# Designing a minibinder against a bacterial Fur family regulator

The binder covers an arginine-rich surface of a bacterial Fur family transcriptional regulator, where charged side chains from helices and loops surround small nonpolar patches. All structures and outcomes described here come from computation, and none has been measured in an experiment.

Target sequence: MGAPKKHPSDAARSLLRQARLRCTPARVAVLEHIMAVGGPRTHAEVADALADRGFDRATIYRNLTELTEAKIFSRVELGDHVWRFEMRHGGVAEHPHFLCTSCGEVSCLDDVDVAITPKPGAGPAGRSVKKADVTGSRRRGIRSVSEVLLKGTCEQCD

Starting binder, 72 residues: SLKYFKKFYKEYANDEYFKDFIEDLIEMPDDEKSVKRDFKDLLKYYPDAKKYKNKLIKDFLEWYRELIKRLQ

This is the structural model for those sequences.
Amino acid sequence: MGAPKKHPSDAARSLLRQARLRCTPARVAVLEHIMAVGGPRTHAEVADALADRGFDRATIYRNLTELTEAKIFSRVELGDHVWRFEMRHGGVAEHPHFLCTSCGEVSCLDDVDVAITPKPGAGPAGRSVKKADVTGSRRRGIRSVSEVLLKGTCEQCD
Amino acid sequence: SLKYFKKFYKEYANDEYFKDFIEDLIEMPDDEKSVKRDFKDLLKYYPDAKKYKNKLIKDFLEWYRELIKRLQ
Repeated sequence: MGAPKKHPSDAARSLLRQARLRCTPARVAVLEHIMAVGGPRTHAEVADALADRGFDRATIYRNLTELTEAKIFSRVELGDHVWRFEMRHGGVAEHPHFLCTSCGEVSCLDDVDVAITPKPGAGPAGRSVKKADVTGSRRRGIRSVSEVLLKGTCEQCD
Repeated sequence: SLKYFKKFYKEYANDEYFKDFIEDLIEMPDDEKSVKRDFKDLLKYYPDAKKYKNKLIKDFLEWYRELIKRLQ
């Protein structure tokens, strides 16, 4: 199998040029794959998905790293000691992930909001930091959340 | 005289990835190390160039240096 003959998509070309990266076949293939799958993927998963196009694994990894350095991708670790790559979302944890603990599949939960509701009668701990108000065991409050990960069993498991 | 790069250029003038690569070099000049690495990666997908790869890379870099002089 020779080099891919597909023209880069307008979106892929625009992203690369804005980051001042040249459109090589492997870089375009890696970028378009991550854009299409819509969720975090490991180096091995990307390399396997593109294996029939003749891209070697070292070239795939180099491009994943370069696209991350260029701030087109983000690199995430989801508690399983495995680095994954996804399209960069510009920062804070407005983008939950789901990890299926049965099959290892990871997905982006773009179509949901995650809400954390205080239990009735619970107040913010910050107002009660004076000595007289502190009774112990109270946790610190949260200033910000950078990441939300849901773990469970996907539809294809069970 | 750049004969290996001119041969490659003539053969692949209509290849969309090569056209994009050349256009990007003209629009977005970069340091020679980065350009060399990307050209080497590009060449992996043109197997006909394998037998003269090193001479091709040498010709390409000389062509690029002349391009940068012209753009100044």

The binder docks mainly through its second and third helices. Helix 2 runs past the target's Pro8, Arg13 and Arg17, while helix 3 reaches its Asp56, Thr59 and Arg62. Both meet the target segment from Arg22 to Pro25. Each round edits the parent sequence, meaning the best binder so far, and is judged against it.

## Round 1

What does Pro29→Asp + Tyr45→Arg do?

Prediction: The pair is predicted to bind far worse and is dropped. Binder Tyr45, in helix 3, rests on target Pro25 and Phe55, whereas loop residue Pro29 has no steady partner. The variant cannot be placed reliably. Another arginine may be unwelcome on this positive surface, but losing the proline could also unsettle the loop.

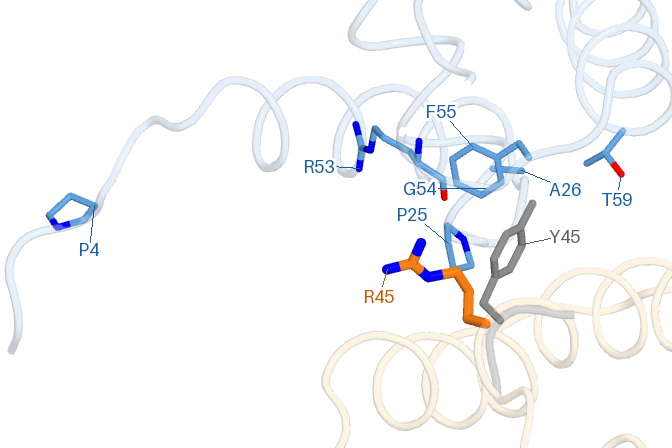
Tyr45→Arg near target Pro25 and Phe55, with the old side chain gray, the new one orange and target residues blue. Here and below, any dashes link polar atoms that lie close in one sampled model; some don't hold up in repeat predictions, and the text doesn't count them.

## Round 2

How does Ala13→Glu + Tyr45→Ser fare?

Prediction: Predicted affinity increases, and this becomes the parent sequence. Ser45 keeps the contact with target Pro25 but gives up Phe55, and binder Asp20 gains a salt bridge to target Arg17. Binder position 13, in a loop, has no lasting contact before or after. The ring at 45 appears dispensable, though neither edit can be credited alone.

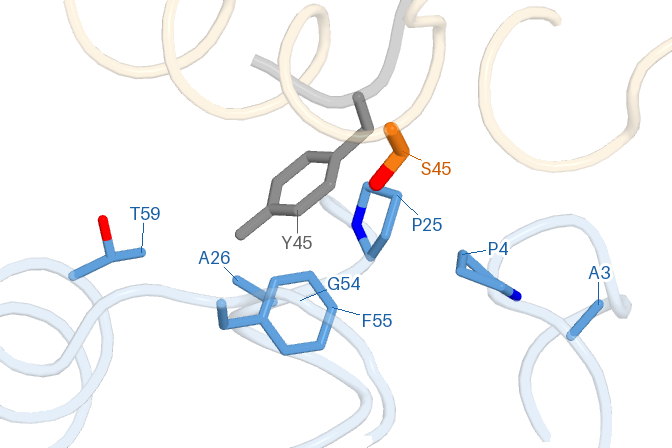
Tyr45→Ser beside target Pro25, Ala26 and Phe55.

## Round 3

What follows from Asp20→Ile?

Prediction: The edit is predicted to boost binding and is carried forward. This helix 2 position trades salt bridges with target Arg13 and Arg17 for packing against Pro8, Arg13 and Cys23. Binder Glu23 and Asp24 now pair with Arg13, although some contacts with target Arg22 and the Cys23 backbone disappear. Isoleucine probably covers a nonpolar patch while its neighbors satisfy the charge.

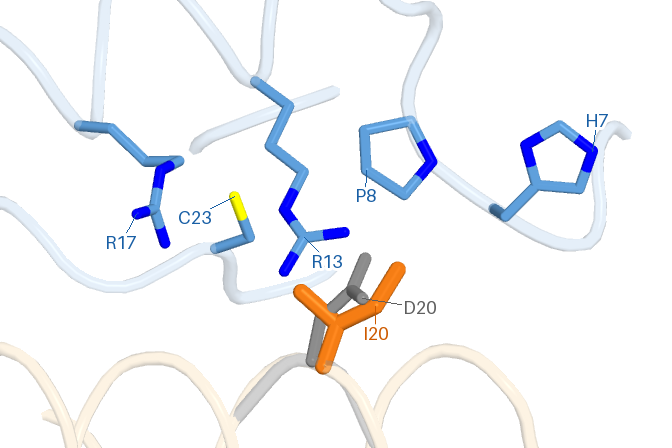
Asp20→Ile among target Pro8, Arg13, Arg17 and Cys23.

## Round 4

What is the effect of Asp24→Ser?

Prediction: The variant is predicted to bind worse, so the parent sequence stays. Asp24, in helix 2, forms salt bridges with target Arg13 and Arg17, while serine only grazes Arg22. Binder Met28 also loses touch with Arg17. The likely cost is giving up these interactions with almost nothing in return.

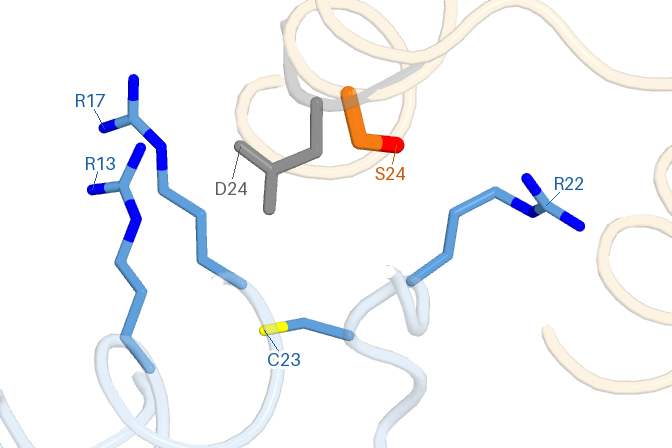
Asp24→Ser near target Arg13, Arg17 and Arg22.

## Round 5

What happens with Phe21→Trp + Asp24→His + Asp38→Gln?

Prediction: The calculation strongly disfavors the set, and it is discarded. In the parent sequence, Phe21 of helix 2 lies against target Arg22 and Thr24, Asp24 pairs with Arg13 and Arg17, and Asp38 of helix 3 pairs with Arg22 and Arg27. No dependable complex emerges afterward. Lost negative charge and added bulk are both plausible causes.

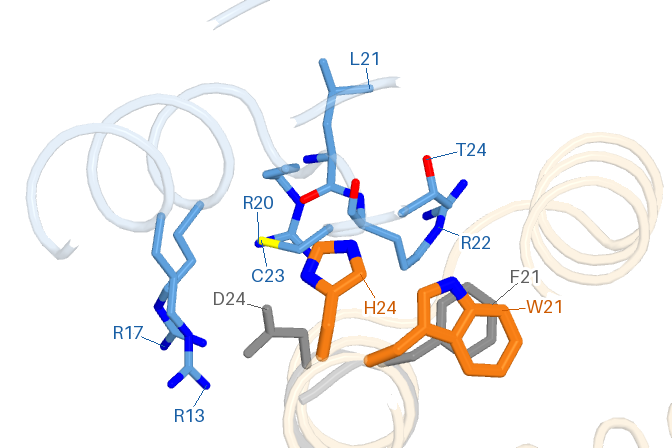
Asp24→His and Phe21→Trp, overlaid on the earlier pose, near target Arg17, Arg22 and Thr24.

## Round 6

How does Tyr17→Phe + Asp38→Gly compare?

Prediction: Predicted affinity decreases sharply, and neither edit is kept. Binder Tyr17, in helix 2, lies across target Lys6 to Pro8, Thr24, Pro25 and Val28. The variant's docking is uncertain. Phenylalanine removes only a hydroxyl, so suspicion falls on glycine, which cannot pair with target Arg22 and Arg27 and tends to weaken helices.

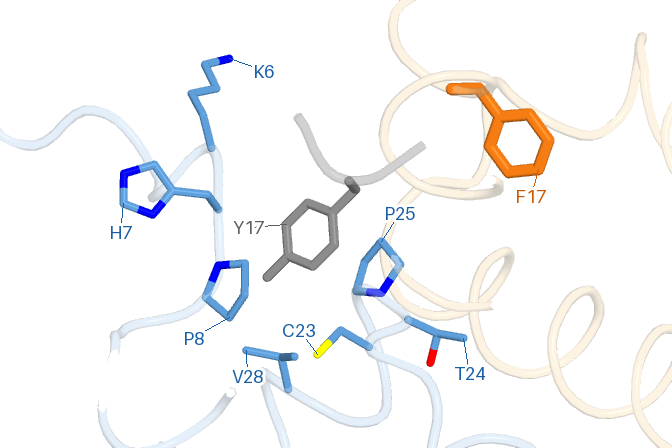
Tyr17→Phe, overlaid on the earlier pose, near target Pro8 and Pro25.

## Round 7

What does Tyr17→Thr do?

Prediction: Predicted affinity is about the same, and Tyr17 stays. Of the tyrosine's broad footprint, threonine retains only target Pro25. Meanwhile binder Asp24 and Leu25 settle against target Arg22, and Asp24 hydrogen-bonds to the Cys23 backbone. These gains may compensate, or the ring may contribute less than its reach suggests.

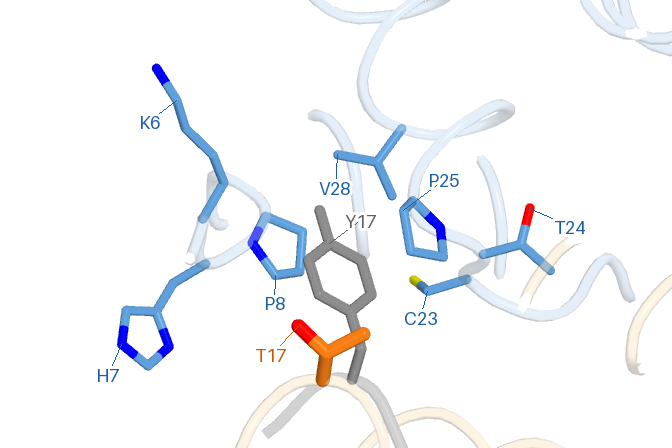
Tyr17→Thr beside target Pro8, Pro25 and Val28.

## Round 8

What comes of Tyr17→Ile + Ile20→Asp + Lys44→Gln?

Prediction: The calculation shows no clear preference, leaving the parent sequence in place. Ile17 touches only target Pro25, and Asp20 exchanges nonpolar packing for a salt bridge to target Arg13. In helix 3, Gln44 gives up lysine's salt bridge with target Asp56 but reaches its backbone and Phe55. A gain there might offset the loss of Ile20.

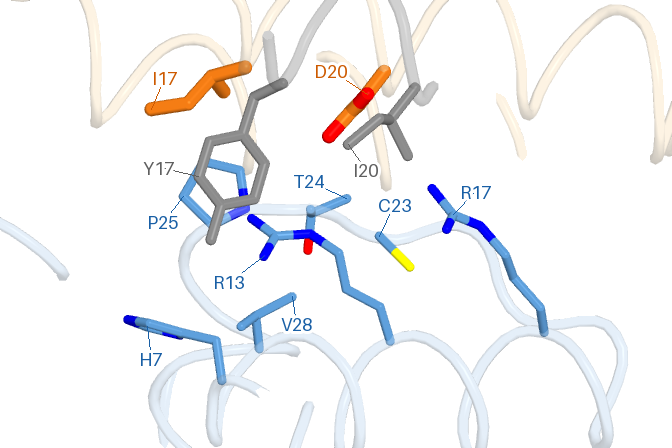
Tyr17→Ile and Ile20→Asp near target Arg13, Cys23 and Pro25.

## Round 9

How does Leu25→Arg + Leu42→His fare?

Prediction: By the model, the variant is much less likely to bind, and it is set aside. Leu25 in helix 2 brushes target Arg22, and Leu42 in helix 3 sits on target Pro25. With no trustworthy placement afterward, the explanation is tentative: arginine may repel Arg22, and polar histidine may cover the proline poorly.

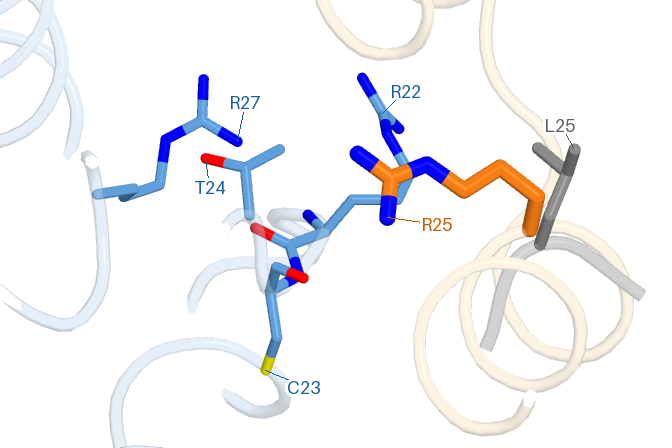
Leu25→Arg, overlaid on the earlier pose, near target Arg22 and Arg27.

## Round 10

What follows from Asp24→Tyr + Ser45→Met?

Prediction: The pair is predicted to diminish binding greatly and is not retained. Asp24 pairs with target Arg13 and Arg17, and Ser45 touches target Pro25, but their replacements yield no convincing complex. Both are larger, and tyrosine also removes a charge, so crowding or lost attraction could be responsible.

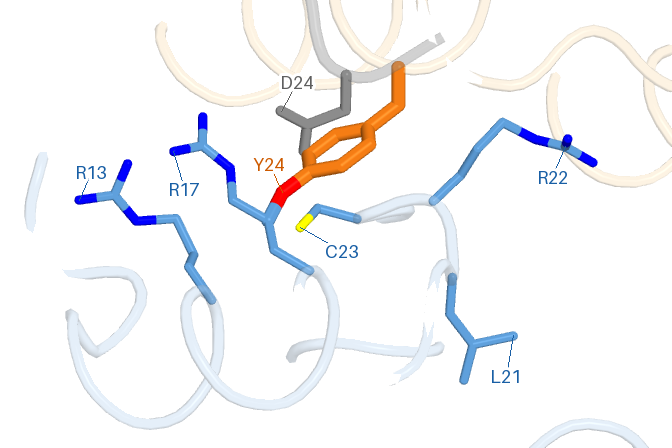
Asp24→Tyr near target Arg13, Arg17 and Cys23.

## Round 11

What happens with Ile20→Arg + Met28→Gln?

Prediction: This design is predicted to bind far worse, and the parent sequence stands. Where isoleucine covers target Pro8 and Cys23, the new arginine instead puts positive charge beside target Arg13, which loses its salt bridge to binder Glu23. In the binder's loop, Gln28 still touches target Arg20 but no longer Arg17. Repulsion is a likely cause, though the edits are not tested separately.

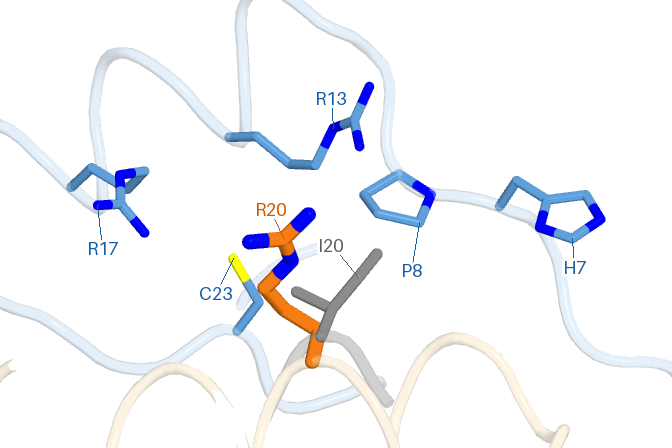
Ile20→Arg beside target Pro8, Arg13 and Cys23.

## Round 12

What is the effect of Asp24→Asn + Lys44→Gln + Lys55→Glu?

Prediction: The calculation favors the combination, which becomes the parent sequence. Asn24 gives up the salt bridges to target Arg13 and Arg17 but, unlike serine, nestles against Arg22 and hydrogen-bonds to the Cys23 backbone.

Gln44 replaces the salt bridge to target Asp56 with hydrogen bonds to its side chain and backbone, keeps the bond to Thr59, and lies against Phe55 and Thr59. It also removes a positive charge near target Arg62. Binder position 55, in helix 4, has no steady contact either way. Better polar pairing and less repulsion may both help, but the credit cannot be divided.

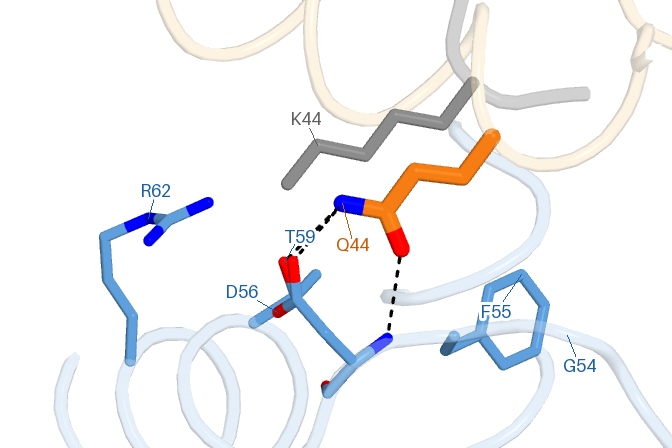
Lys44→Gln among target Phe55, Asp56, Thr59 and Arg62.

## Round 13

How does Arg37→Lys compare?

Prediction: Computed binding is essentially unchanged, so Arg37 remains. This helix 3 arginine leans on target Arg62 despite their like charges. Lysine pairs with target Glu66 instead, and binder Ser34 gains a hydrogen bond to target Arg22. The contacts do not explain why this brings no advantage.

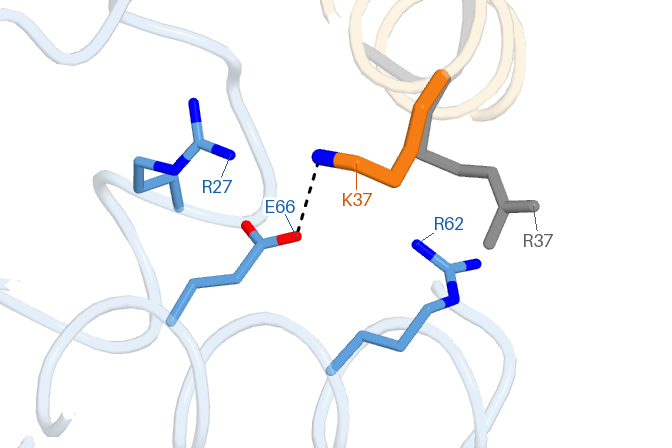
Arg37→Lys near target Arg27, Arg62 and Glu66.

## Round 14

What does Val35→Ile do?

Prediction: Predicted affinity holds level, and the edit is not adopted. The longer helix 3 side chain rests on target Arg22, which valine scarcely reaches. Binder Met28 and Asp41 gain contacts too, but Leu25 loses its own with Arg22. Packing may simply be redistributed.

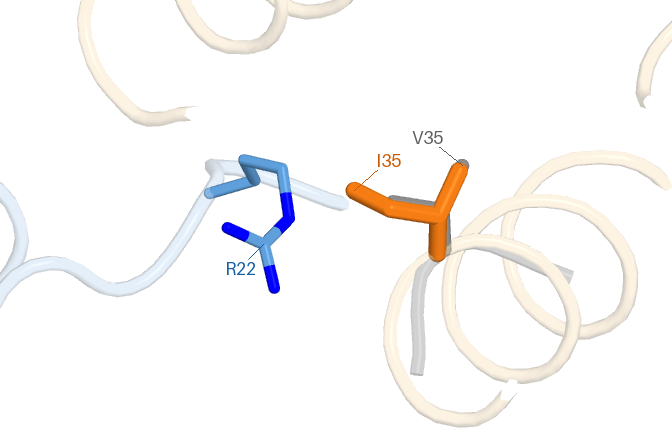
Val35→Ile beside target Arg22.

## Round 15

What comes of Gln44→Glu + Leu71→Lys?

Prediction: The variant is predicted to bind about equally well, and the parent sequence is retained. Glu44 preserves hydrogen bonds to target Thr59 and the Asp56 backbone, perhaps enough to tolerate losing Phe55 and placing like charge near Asp56. Binder position 71, in helix 4, makes no steady contact in either form.

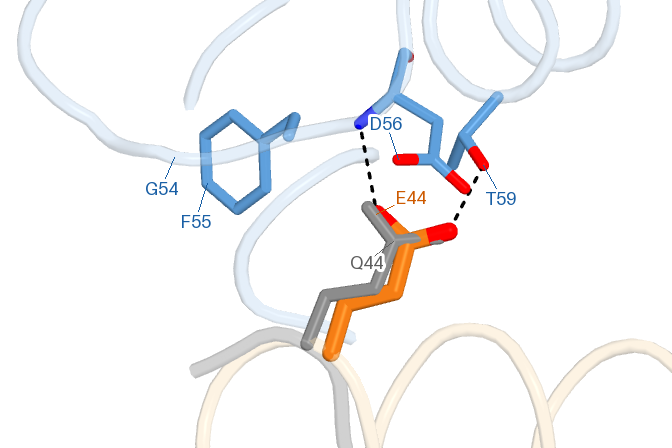
Gln44→Glu near target Phe55, Asp56 and Thr59.

## Round 16

What follows from Glu16→Gly?

Prediction: The calculation is indifferent, and Glu16 stays. This helix 2 glutamate lies against target His7, whereas glycine only skims Lys6 and His7. That contact with the target's N-terminal loop seems to matter little.

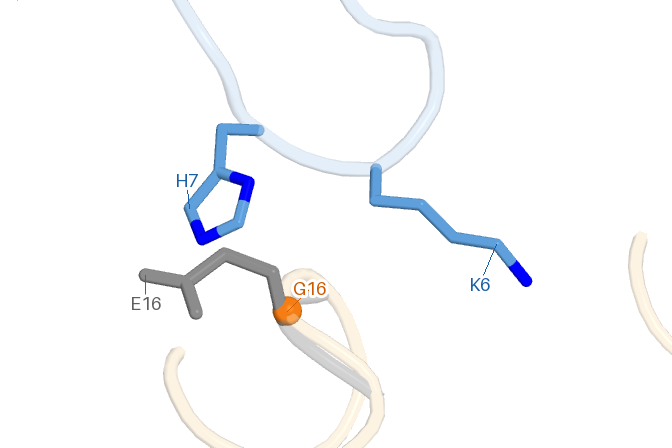
Glu16→Gly beside target Lys6 and His7.

## Round 17

How does Tyr17→Ile + Asp38→Trp + Gln44→Ser fare?

Prediction: By the model, binding is far less likely, and the edits are dropped. No reliable arrangement is found. Ile17 is tolerated in round 8, which points toward the other edits. Tryptophan puts uncharged bulk where Asp38 pairs with target Arg22 and Arg27, and serine may be too short to reach target Asp56 and Thr59.

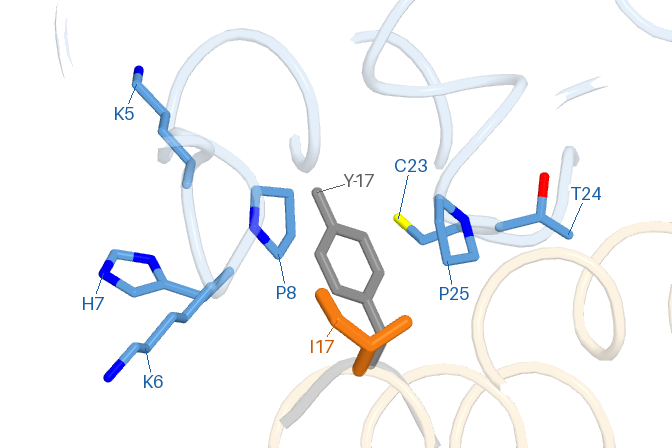
Tyr17→Ile, overlaid on the earlier pose, near target Pro8 and Pro25.

## Round 18

What happens with Tyr17→Asp + Gln44→Glu + Ser45→Tyr?

Prediction: Predicted affinity decreases, so the parent sequence is kept. Asp17 pairs with target Arg13 but retains only Pro25 from tyrosine's footprint. Binder Glu23 loses Arg13, and Ile20 loses target Pro8. Glu44 again sits near the like charge of target Asp56, and Tyr45, like serine, touches only Pro25. Thinner packing along helix 2 may contribute, though no edit is isolated.

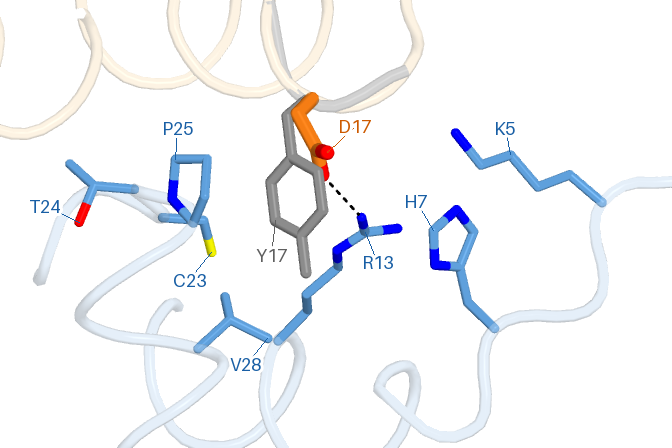
Tyr17→Asp near target Arg13, Thr24 and Pro25.

## Round 19

What is the effect of Asp41→Met?

Prediction: The edit is predicted to diminish binding severely and is rejected. Asp41, in helix 3, touches target Thr59 and forms a salt bridge with Arg62. Methionine lies against target Thr24, Ala26 and Thr59, while binder Gln44 loses target Phe55 and the Asp56 backbone. The added nonpolar contact apparently cannot replace the charge pair and the neighboring interactions.

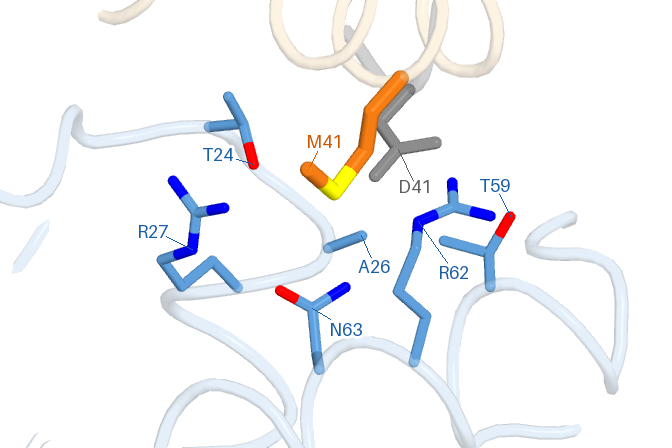
Asp41→Met among target Thr24, Ala26, Thr59 and Arg62.

## What does this target want from a binder?

The best design comes from round 12 and is predicted to bind far better than the start, with a confidently modelled interface. It carries Ala13→Glu + Asp20→Ile + Asp24→Asn + Lys44→Gln + Tyr45→Ser + Lys55→Glu.

Final sequence: SLKYFKKFYKEYENDEYFKIFIENLIEMPDDEKSVKRDFKDLLQSYPDAKKYKNELIKDFLEWYRELIKRLQ

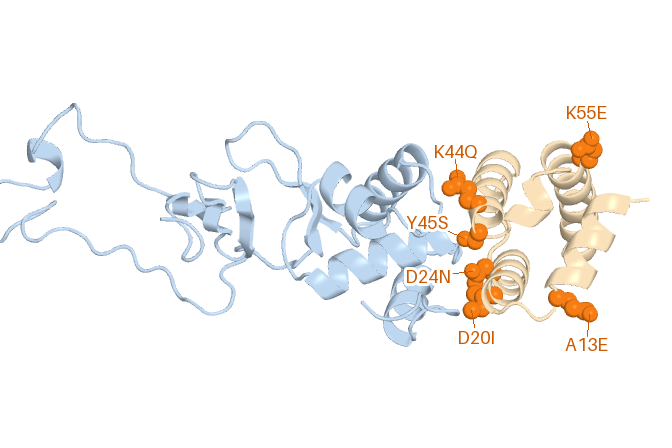
The final complex, with the target pale blue, the binder pale orange and side chains that differ from the start as orange spheres.

On helix 2, the predictions favor a nonpolar side chain at binder position 20, covering target Pro8 and Cys23. Position 24 suits a compact polar residue that reaches either the arginines or the Cys23 backbone.

On helix 3, they favor aspartate at 41, facing target Arg62, and probably at 38, facing Arg22 and Arg27, although 38 is only edited in combinations. Position 44 suits a side chain such as glutamine that hydrogen-bonds to target Asp56 and Thr59, and serine suffices at 45. Binder Phe21, Leu25 and Leu42 supply packing that seems worth keeping, while positions 16, 17, 35 and 37 tolerate some change.

The calculations argue against placing new positive charge beside the target's arginines, putting bulky rings at 24 or 38, and exchanging the acid at 41 for nonpolar contact.